The target is a muconolactone isomerase domain-containing protein from an Actinomycetes bacterium.

Target sequence: MLFHVDARIPEGVDITPLLADEVAAVAELRRIGFIEQLFRRPDGSGAYLIVESESEATAQDTLDALPFPRAGLMVMYVTAIERM

Starting antibody Fv, with each chain numbered sequentially: VH: DVQLQESGPSLVKPSQTLSLTCSVTGDTSSILFLSWIRKFPGNRLEYMGFVFGEVNAKYNPSLKSRISITRDTSKNQYYLDLNSVTTEDTATYYCANLSLDYWGQGTLVTVSA VL: DIVLTQSPATLSVTPGNSVSLSCRASQSVRDRLHWYQQKSHESPRLLIKYADELESGIPSRFSGSGSGTDFTLSINSVETEDFGMYFCQQARFSSTTFGGGTKLEIK

Co-folded model of the target and the binder:
Amino acid sequence: MLFHVDARIPEGVDITPLLADEVAAVAELRRIGFIEQLFRRPDGSGAYLIVESESEATAQDTLDALPFPRAGLMVMYVTAIERM
Amino acid sequence: DVQLQESGPSLVKPSQTLSLTCSVTGDTSSILFLSWIRKFPGNRLEYMGFVFGEVNAKYNPSLKSRISITRDTSKNQYYLDLNSVTTEDTATYYCANLSLDYWGQGTLVTVSA
Amino acid sequence: DIVLTQSPATLSVTPGNSVSLSCRASQSVRDRLHWYQQKSHESPRLLIKYADELESGIPSRFSGSGSGTDFTLSINSVETEDFGMYFCQQARFSSTTFGGGTKLEIK
Repeated sequence: MLFHVDARIPEGVDITPLLADEVAAVAELRRIGFIEQLFRRPDGSGAYLIVESESEATAQDTLDALPFPRAGLMVMYVTAIERM
Repeated sequence: DVQLQESGPSLVKPSQTLSLTCSVTGDTSSILFLSWIRKFPGNRLEYMGFVFGEVNAKYNPSLKSRISITRDTSKNQYYLDLNSVTTEDTATYYCANLSLDYWGQGTLVTVSA
Repeated sequence: DIVLTQSPATLSVTPGNSVSLSCRASQSVRDRLHWYQQKSHESPRLLIKYADELESGIPSRFSGSGSGTDFTLSINSVETEDFGMYFCQQARFSSTTFGGGTKLEIK
């Protein structure tokens, strides 16, 4: 199943301490096919993702293991989608 | 620097459960997701699945009814259980990170009566 | 499941010559195709990611090309250390699969 993810970094949050860890973890999830597409907002406020997972719960749990969400630096909104 | 090491029995009887442990040492925080892969006689590789979080895992559909991958974060250990084995499960078993750029040395498991 | 077909199954080459190894996918994997080398008694080693990106520390005589369903690993001027197994992996979908491998051996 496919899911759209709206990933938001709240105003005033300093992501610098975890940025390298987040980039590395995201790269792993892209390499294994969980993250199908990734689009960064140019203003640095977050990203949009297309992810592939067996369920919304599994998608959410996988995303929550990333450094930013795990540390509370990012809020992610997951919505089921389908390919036309 | 991180090191992965598989351990467990080298011989398992048909119909039993194959149980392996992956121990992570060194920079254990660099492993967020842990994969299991096996190589059959004849050099065919099969991705078995990975574990994330405490109890969440994603499995190869061909194994879904027989496989369990779990972790104990307090021990930096990850576990593979494969139920109801047959001689076709004879393989070298590897643990690796999710992106498959850090691999254990592998452990040969023979399934034989 | 996406089937990856590697050919040839075995490739014999004299050191110094160049070779190309083929991987074909049963459906498009775009650029989500990675290449691994496995020598005897060793674990697999990542060579090429995303069809054509050379992994850090891999000699420049290795290169990858292709997209969609047809992919090639090329080795310019094969060295004796290059003999072993080569596998492709698709990761377009999270149900990742490997090809059957190509054995590169001395002629």

Every structure and binding outcome here is a model's prediction, and none has been measured in an experiment.

## Design 1

How does the starting design respond to H:F33->I with L:R30->D?

Prediction: It suffers a large predicted loss. In the starting design, heavy-chain (H:) residue F33 rests against L29 and A65 of the target, whose residues carry no prefix. Light-chain (L:) residue R30 hydrogen-bonds to the E36 backbone. Isoleucine offers less surface and aspartate brings negative charge near a glutamate, so either could be responsible. The variant cannot be placed reliably.

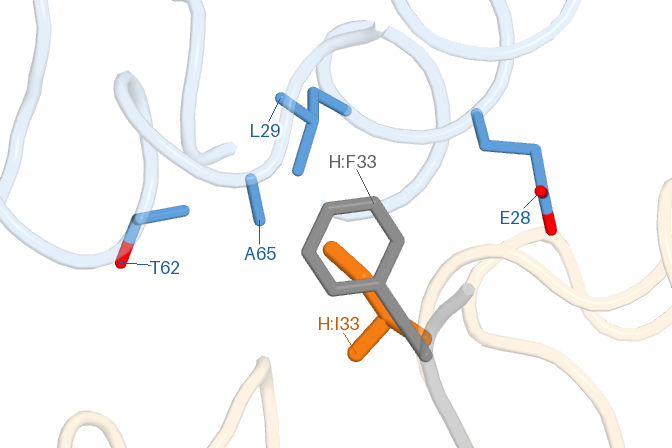
H:F33->I overlaid on the earlier pose near L29 and A65, with the old side chain gray, the new one orange and target residues blue. Throughout, dashed lines are the polar contacts of just the one model drawn; some don't hold up in repeat predictions, and the text doesn't count them.

## Design 2

What happens with H:L98->W and L:A91->L?

Prediction: The pair scores far below the start. H:L98 in CDR-H3 lies against E28, L29 and I32, with a backbone hydrogen bond to E28, and L:A91 also meets I32. Enlarging both may overcrowd this spot, though the model offers no dependable pose to check.

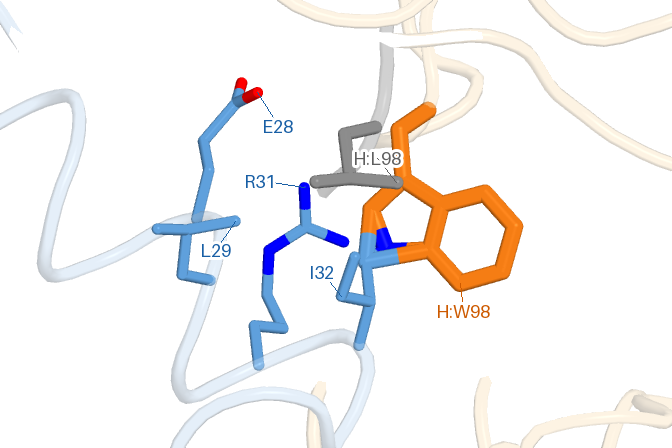
H:L98->W beside E28, L29, R31 and I32.

## Design 3

What do H:S99->A and L:R30->L do together?

Prediction: They come out ahead in the prediction and become the running best. H:A99 keeps serine's packing and backbone hydrogen bonds with E28 and R31, so the hydroxyl appears dispensable. L:L30 only grazes E36, giving up arginine's hydrogen bond. Elsewhere, H:K58 gains a salt bridge to target E54, while L:R92 loses one to E36. Neither substitution can be credited alone.

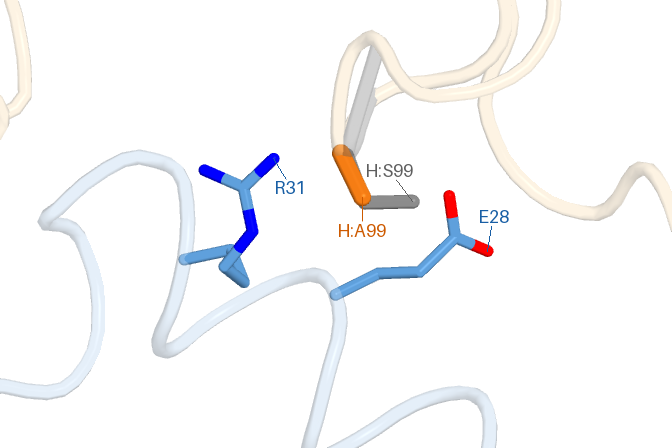
H:S99->A next to E28 and R31.

## Design 4

How do H:G53->L and H:N56->M fare in CDR-H2?

Prediction: The result is a large predicted loss. In the running best, H:G53 has no steady target contact and H:N56 just brushes D61. Both substitutions add hydrophobic bulk to one loop, but the pose becomes too uncertain to explain the loss.

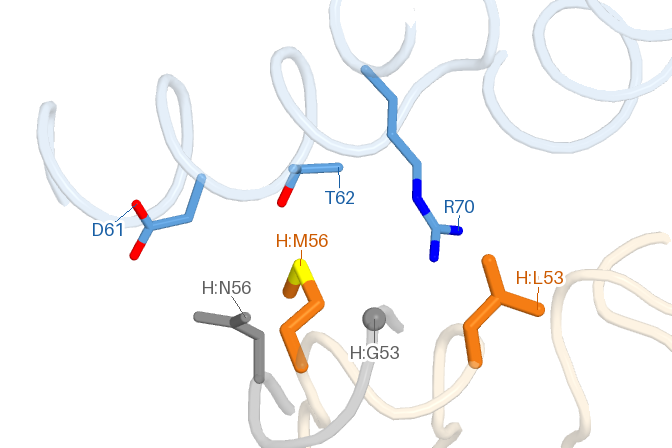
H:N56->M and H:G53->L with D61, T62 and R70.

## Design 5

What does H:N56->M do alone?

Prediction: It scores far below the running best, again without a trustworthy pose. Replacing the polar amide near D61 with a longer, nonpolar side chain is enough to cause a loss in this background. Such a faint original contact does not explain its size.

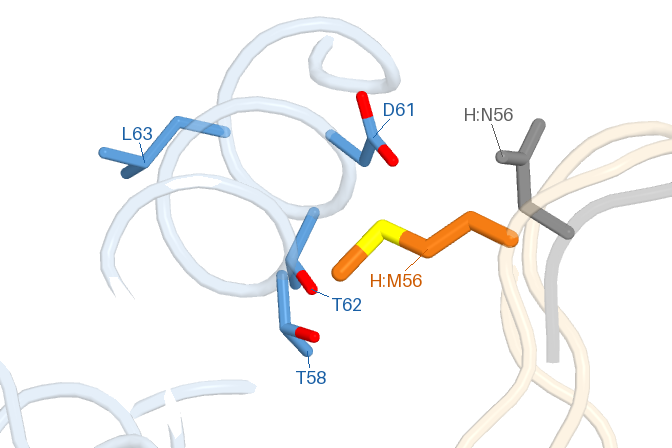
H:N56->M overlaid on the earlier pose near T58, D61 and T62.

## Design 6

What follows from H:A99->V with L:S95->G?

Prediction: This design comes out far behind in the prediction, and its placement is unresolved. H:A99 sits against E28 and R31, where a branched valine could disturb the backbone hydrogen bonds. L:S95 only skims E52, but glycine could loosen CDR-L3.

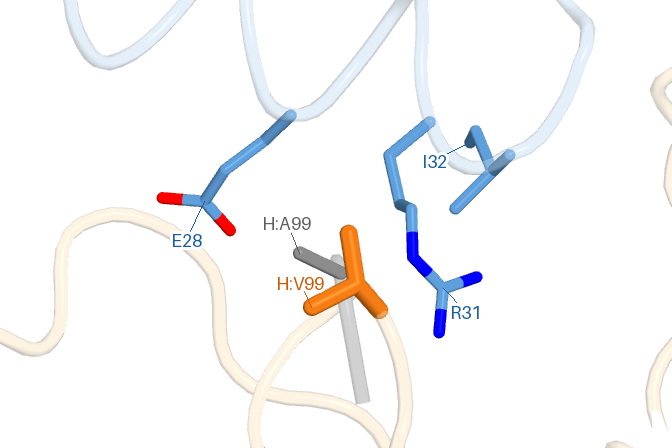
H:A99->V beside E28, R31 and I32.

## Design 7

What does H:G53->L do alone?

Prediction: It scores below the running best. Leucine reaches A65 and R70, where glycine had no steady contact, so the added packing does not explain the loss. Giving up glycine's backbone freedom may cost more than the contact returns in this version of the loop.

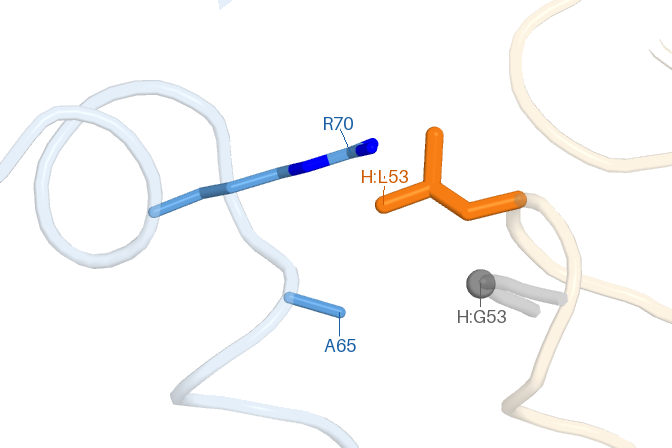
H:G53->L with A65 and R70.

## Design 8

How does H:I31->R combine with H:G53->L and H:N56->M?

Prediction: The combination brings a large predicted loss. H:I31 in CDR-H1 has no steady contact to give up, and arginine there does not rescue the pair from design 4. With the pose in doubt, its own effect is unknown.

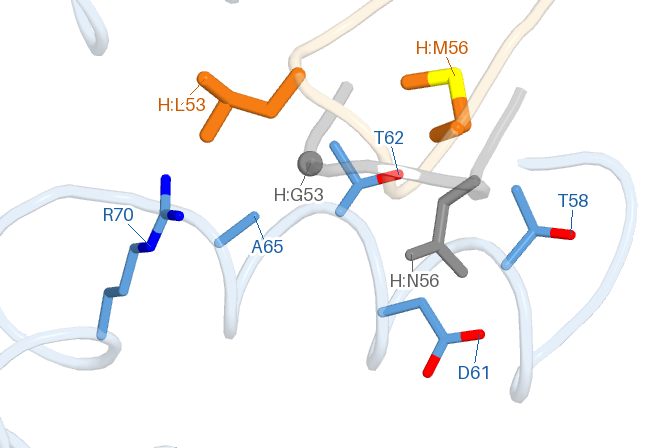
H:N56->M and H:G53->L near D61, T62, A65 and R70.

## Design 9

What is the effect of H:F52->L with L:T96->S?

Prediction: The design falls far behind in the prediction. H:F52 covers D61, T62 and A65, while L:T96 touches I32. Both replacements are smaller and may thin the packing on separate helices, but no reliable pose shows which matters.

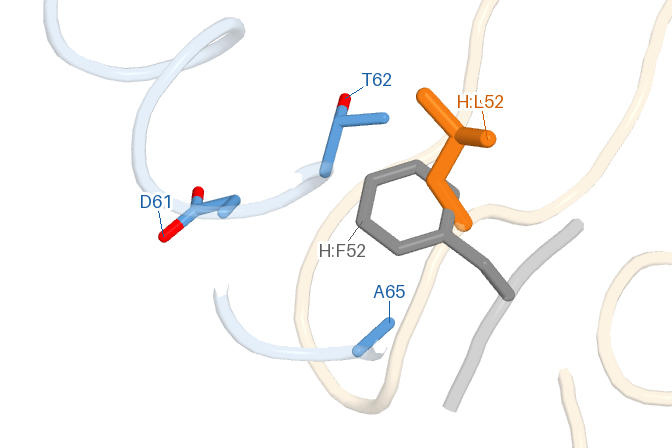
H:F52->L beside D61, T62 and A65.

## Design 10

How does L:R92->S in CDR-L3 fare?

Prediction: It gives a predicted gain and joins the running best. The arginine, already without its E36 salt bridge, sits near the like-charged R83. Serine removes that pairing and lightly touches I32. Neighbouring L:F93 now packs against I32 and forms a backbone-to-backbone hydrogen bond with it, and H:N97 meets E28.

Meanwhile, H:L98 loses L29, and L:R32 leaves both the E36 backbone and the like-charged target R30. Reduced repulsion and a better-seated loop plausibly account for the gain.

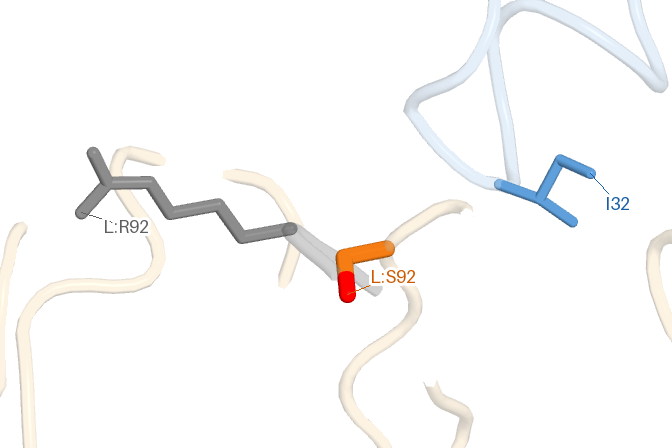
L:R92->S near I32, with the old binder overlaid on the new pose.

## Design 11

What happens when H:I31->R, H:F52->L and H:N56->M come together?

Prediction: They score far above the running best, and all are carried forward. H:R31 makes light contact with D21, A24, A25 and E28, bringing positive charge to an acidic stretch of helix. Position H:52 shifts from D61 and T62 to T62 and A65, while H:M56 settles against D61. H:F50 gains contact with I32. The H:L32 contact with P67, the H:N97 contact with E28 and an L:H34 hydrogen bond to R31 are lost.

Each substitution has appeared in a losing design. The smaller leucine may make room for methionine, but L:S92 is also new since those designs, and no single cause is isolated.

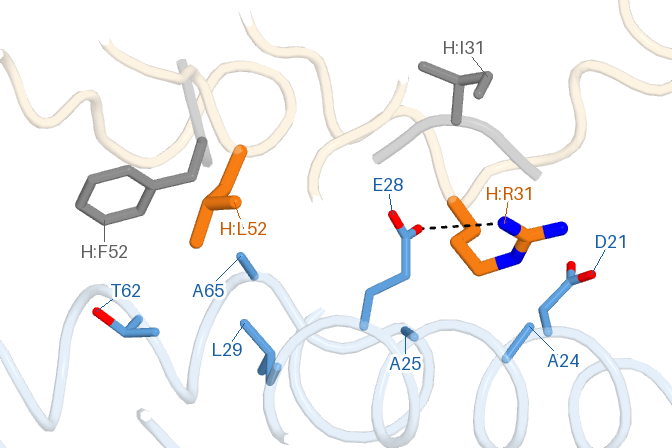
H:F52->L and H:I31->R with D21, A25, E28, T62 and A65.

## Design 12

What do H:M56->H and H:A99->R do?

Prediction: They produce a large predicted loss, with no settled pose. Histidine replaces the flexible chain lying against D61 with a rigid ring. Arginine at H:99 could in principle pair with E28, but it also puts bulk and positive charge beside target R31.

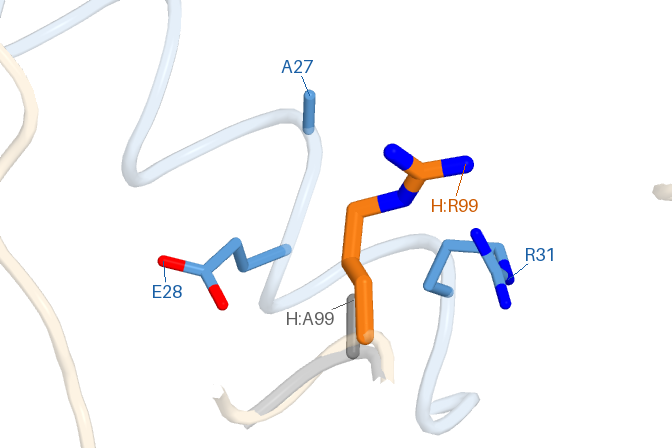
H:A99->R overlaid on the earlier pose near A27, E28 and R31.

## Design 13

How does H:G53->L fare alongside L:Y50->W?

Prediction: The pair comes out ahead in the prediction and enters the running best. H:L53 packs against R70, which glycine only grazed. In CDR-L2, L:W50 gives up tyrosine's hydrogen bond to the R31 backbone but spreads across both R30 and R31. A broad aromatic ring suits arginine's flat charged group and aliphatic stem. Since H:G53->L lost in design 7, either the remodelled CDR-H2 now accommodates it or tryptophan outweighs its cost.

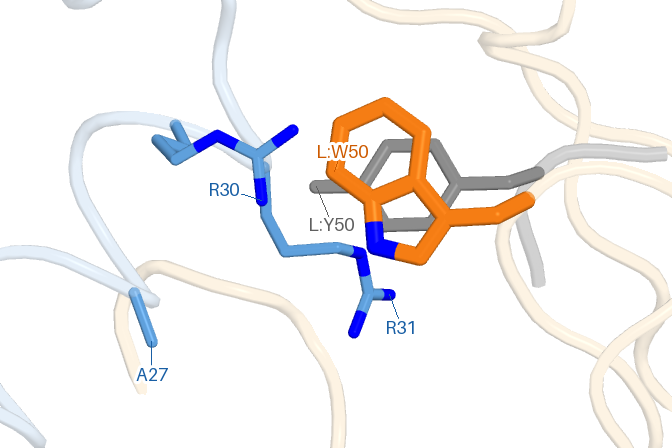
L:Y50->W beside A27, R30 and R31.

## Design 14

What is the effect of H:R31->L?

Prediction: It scores about level with the running best, so arginine stays. H:R31 by now forms salt bridges with D21 and E28 and lies against D21 and P67. Leucine keeps only P67. The salt bridges therefore seem to add little net benefit, perhaps because pairing charges costs them favorable contact with water.

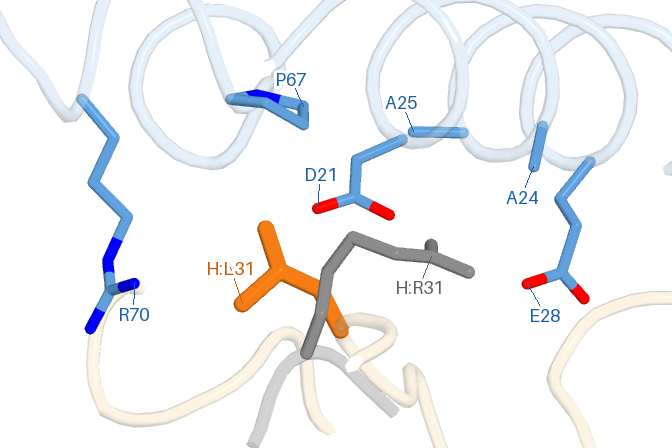
H:R31->L with D21, E28 and P67.

## Design 15

What comes of H:L53->Q, H:L98->M and H:A99->R?

Prediction: This design scores far below the running best and cannot be positioned with confidence. Glutamine makes the R70 contact polar, while the other substitutions alter the CDR-H3 residues whose backbone binds E28 and R31. Arginine at H:99 is shared with design 12, making it a suspect, though it is never tested alone.

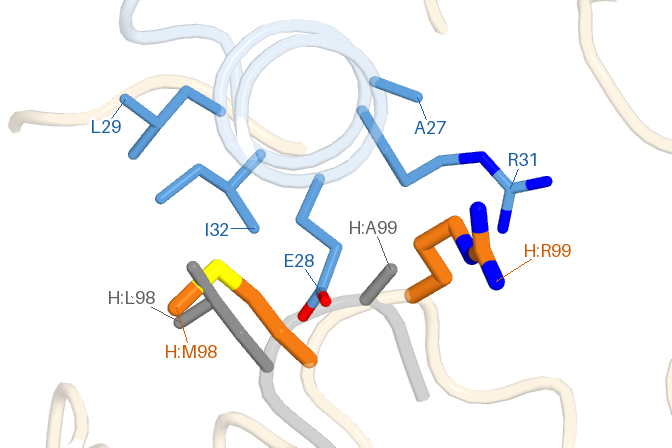
H:A99->R and H:L98->M near E28, R31 and I32.

## Design 16

How do H:K58->R, H:L98->F and L:R32->F fare?

Prediction: A large predicted loss follows, and the pose is uncertain. H:K58 pairs with target E54, and arginine preserves that charge. L:R32 only brushes G33, E36 and E52. Phenylalanine at H:98 puts a rigid ring where leucine fits against E28 and I32, a possible but unproven cause.

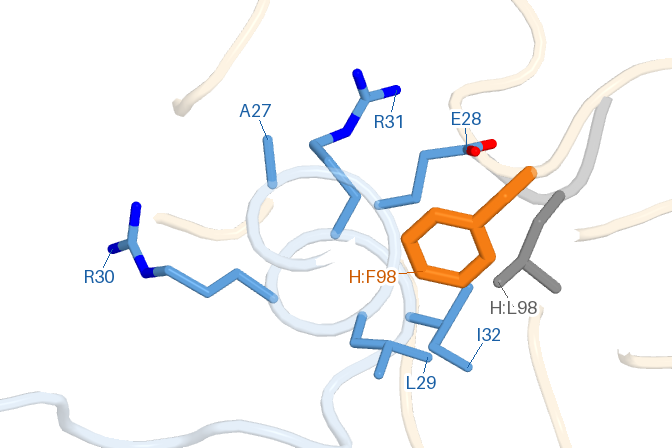
H:L98->F overlaid on the earlier pose near E28, R31 and I32.

## Design 17

What does H:L98->Y do alone?

Prediction: It comes out far behind in the prediction. Tyrosine touches A27, E28, R31 and I32, but the backbone hydrogen bond to E28 disappears. H:F33 moves from A25 and A65 to E28 and L29, and H:S30 replaces H:R31 in packing against D21. The ring seems to push the interface out of register, consistent with the losses in designs containing tryptophan or phenylalanine here.

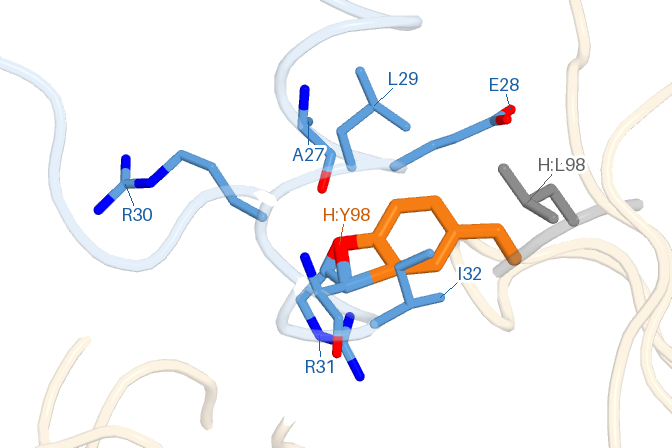
H:L98->Y among A27, E28, R31 and I32.

## What the predictions favor

Design 13 is the overall best, with a confidently modelled interface and a large predicted gain over the start. It carries H:I31->R, H:F52->L, H:G53->L, H:N56->M, H:S99->A, L:R30->L, L:Y50->W and L:R92->S.

Final sequence: VH: DVQLQESGPSLVKPSQTLSLTCSVTGDTSSRLFLSWIRKFPGNRLEYMGFVLLEVMAKYNPSLKSRISITRDTSKNQYYLDLNSVTTEDTATYYCANLALDYWGQGTLVTVSA VL: DIVLTQSPATLSVTPGNSVSLSCRASQSVLDRLHWYQQKSHESPRLLIKWADELESGIPSRFSGSGSGTDFTLSINSVETEDFGMYFCQQASFSSTTFGGGTKLEIK

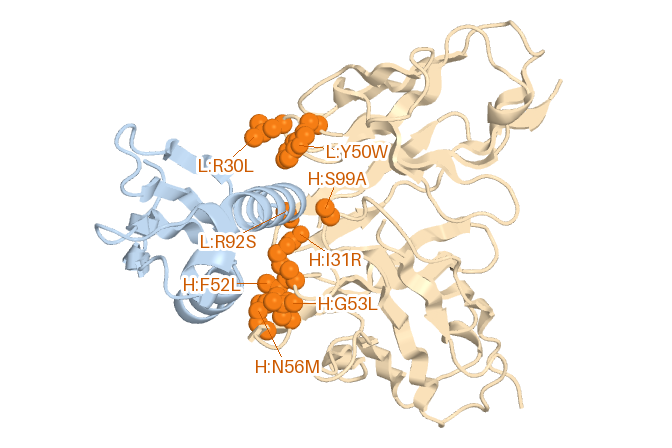
The final complex, with the target pale blue, the binder pale orange and side chains that differ from the start as orange spheres.

The modelled interface centres on target E28, R31 and I32. The predictions favor leucine at H:98 and a small alanine at H:99, with their backbone hydrogen bonds to this helix intact. I32 suits nonpolar neighbours, here H:F50, H:L98, L:A91 and L:F93. Target R30 and R31 accept a broad ring at L:50, and H:D101 supplies a negative partner for R31.

Along D61, T62, A65 and R70, the favored design uses H:L52, H:L53 and H:M56, with H:F33 spanning A25 and A65. These CDR-H2 choices depend on context, since methionine at H:56 and leucine at H:53 each lose alone in an earlier background. Salt bridges join H:E54 to R70 and H:K58 to target E54, while H:31 takes arginine or leucine about equally well.

The predictions argue against arginine at L:92 near R83, aromatic rings at H:98 and, less certainly, anything larger than alanine or serine at H:99. Extra contact is worth little if it displaces the CDR-H3 backbone from E28 and R31.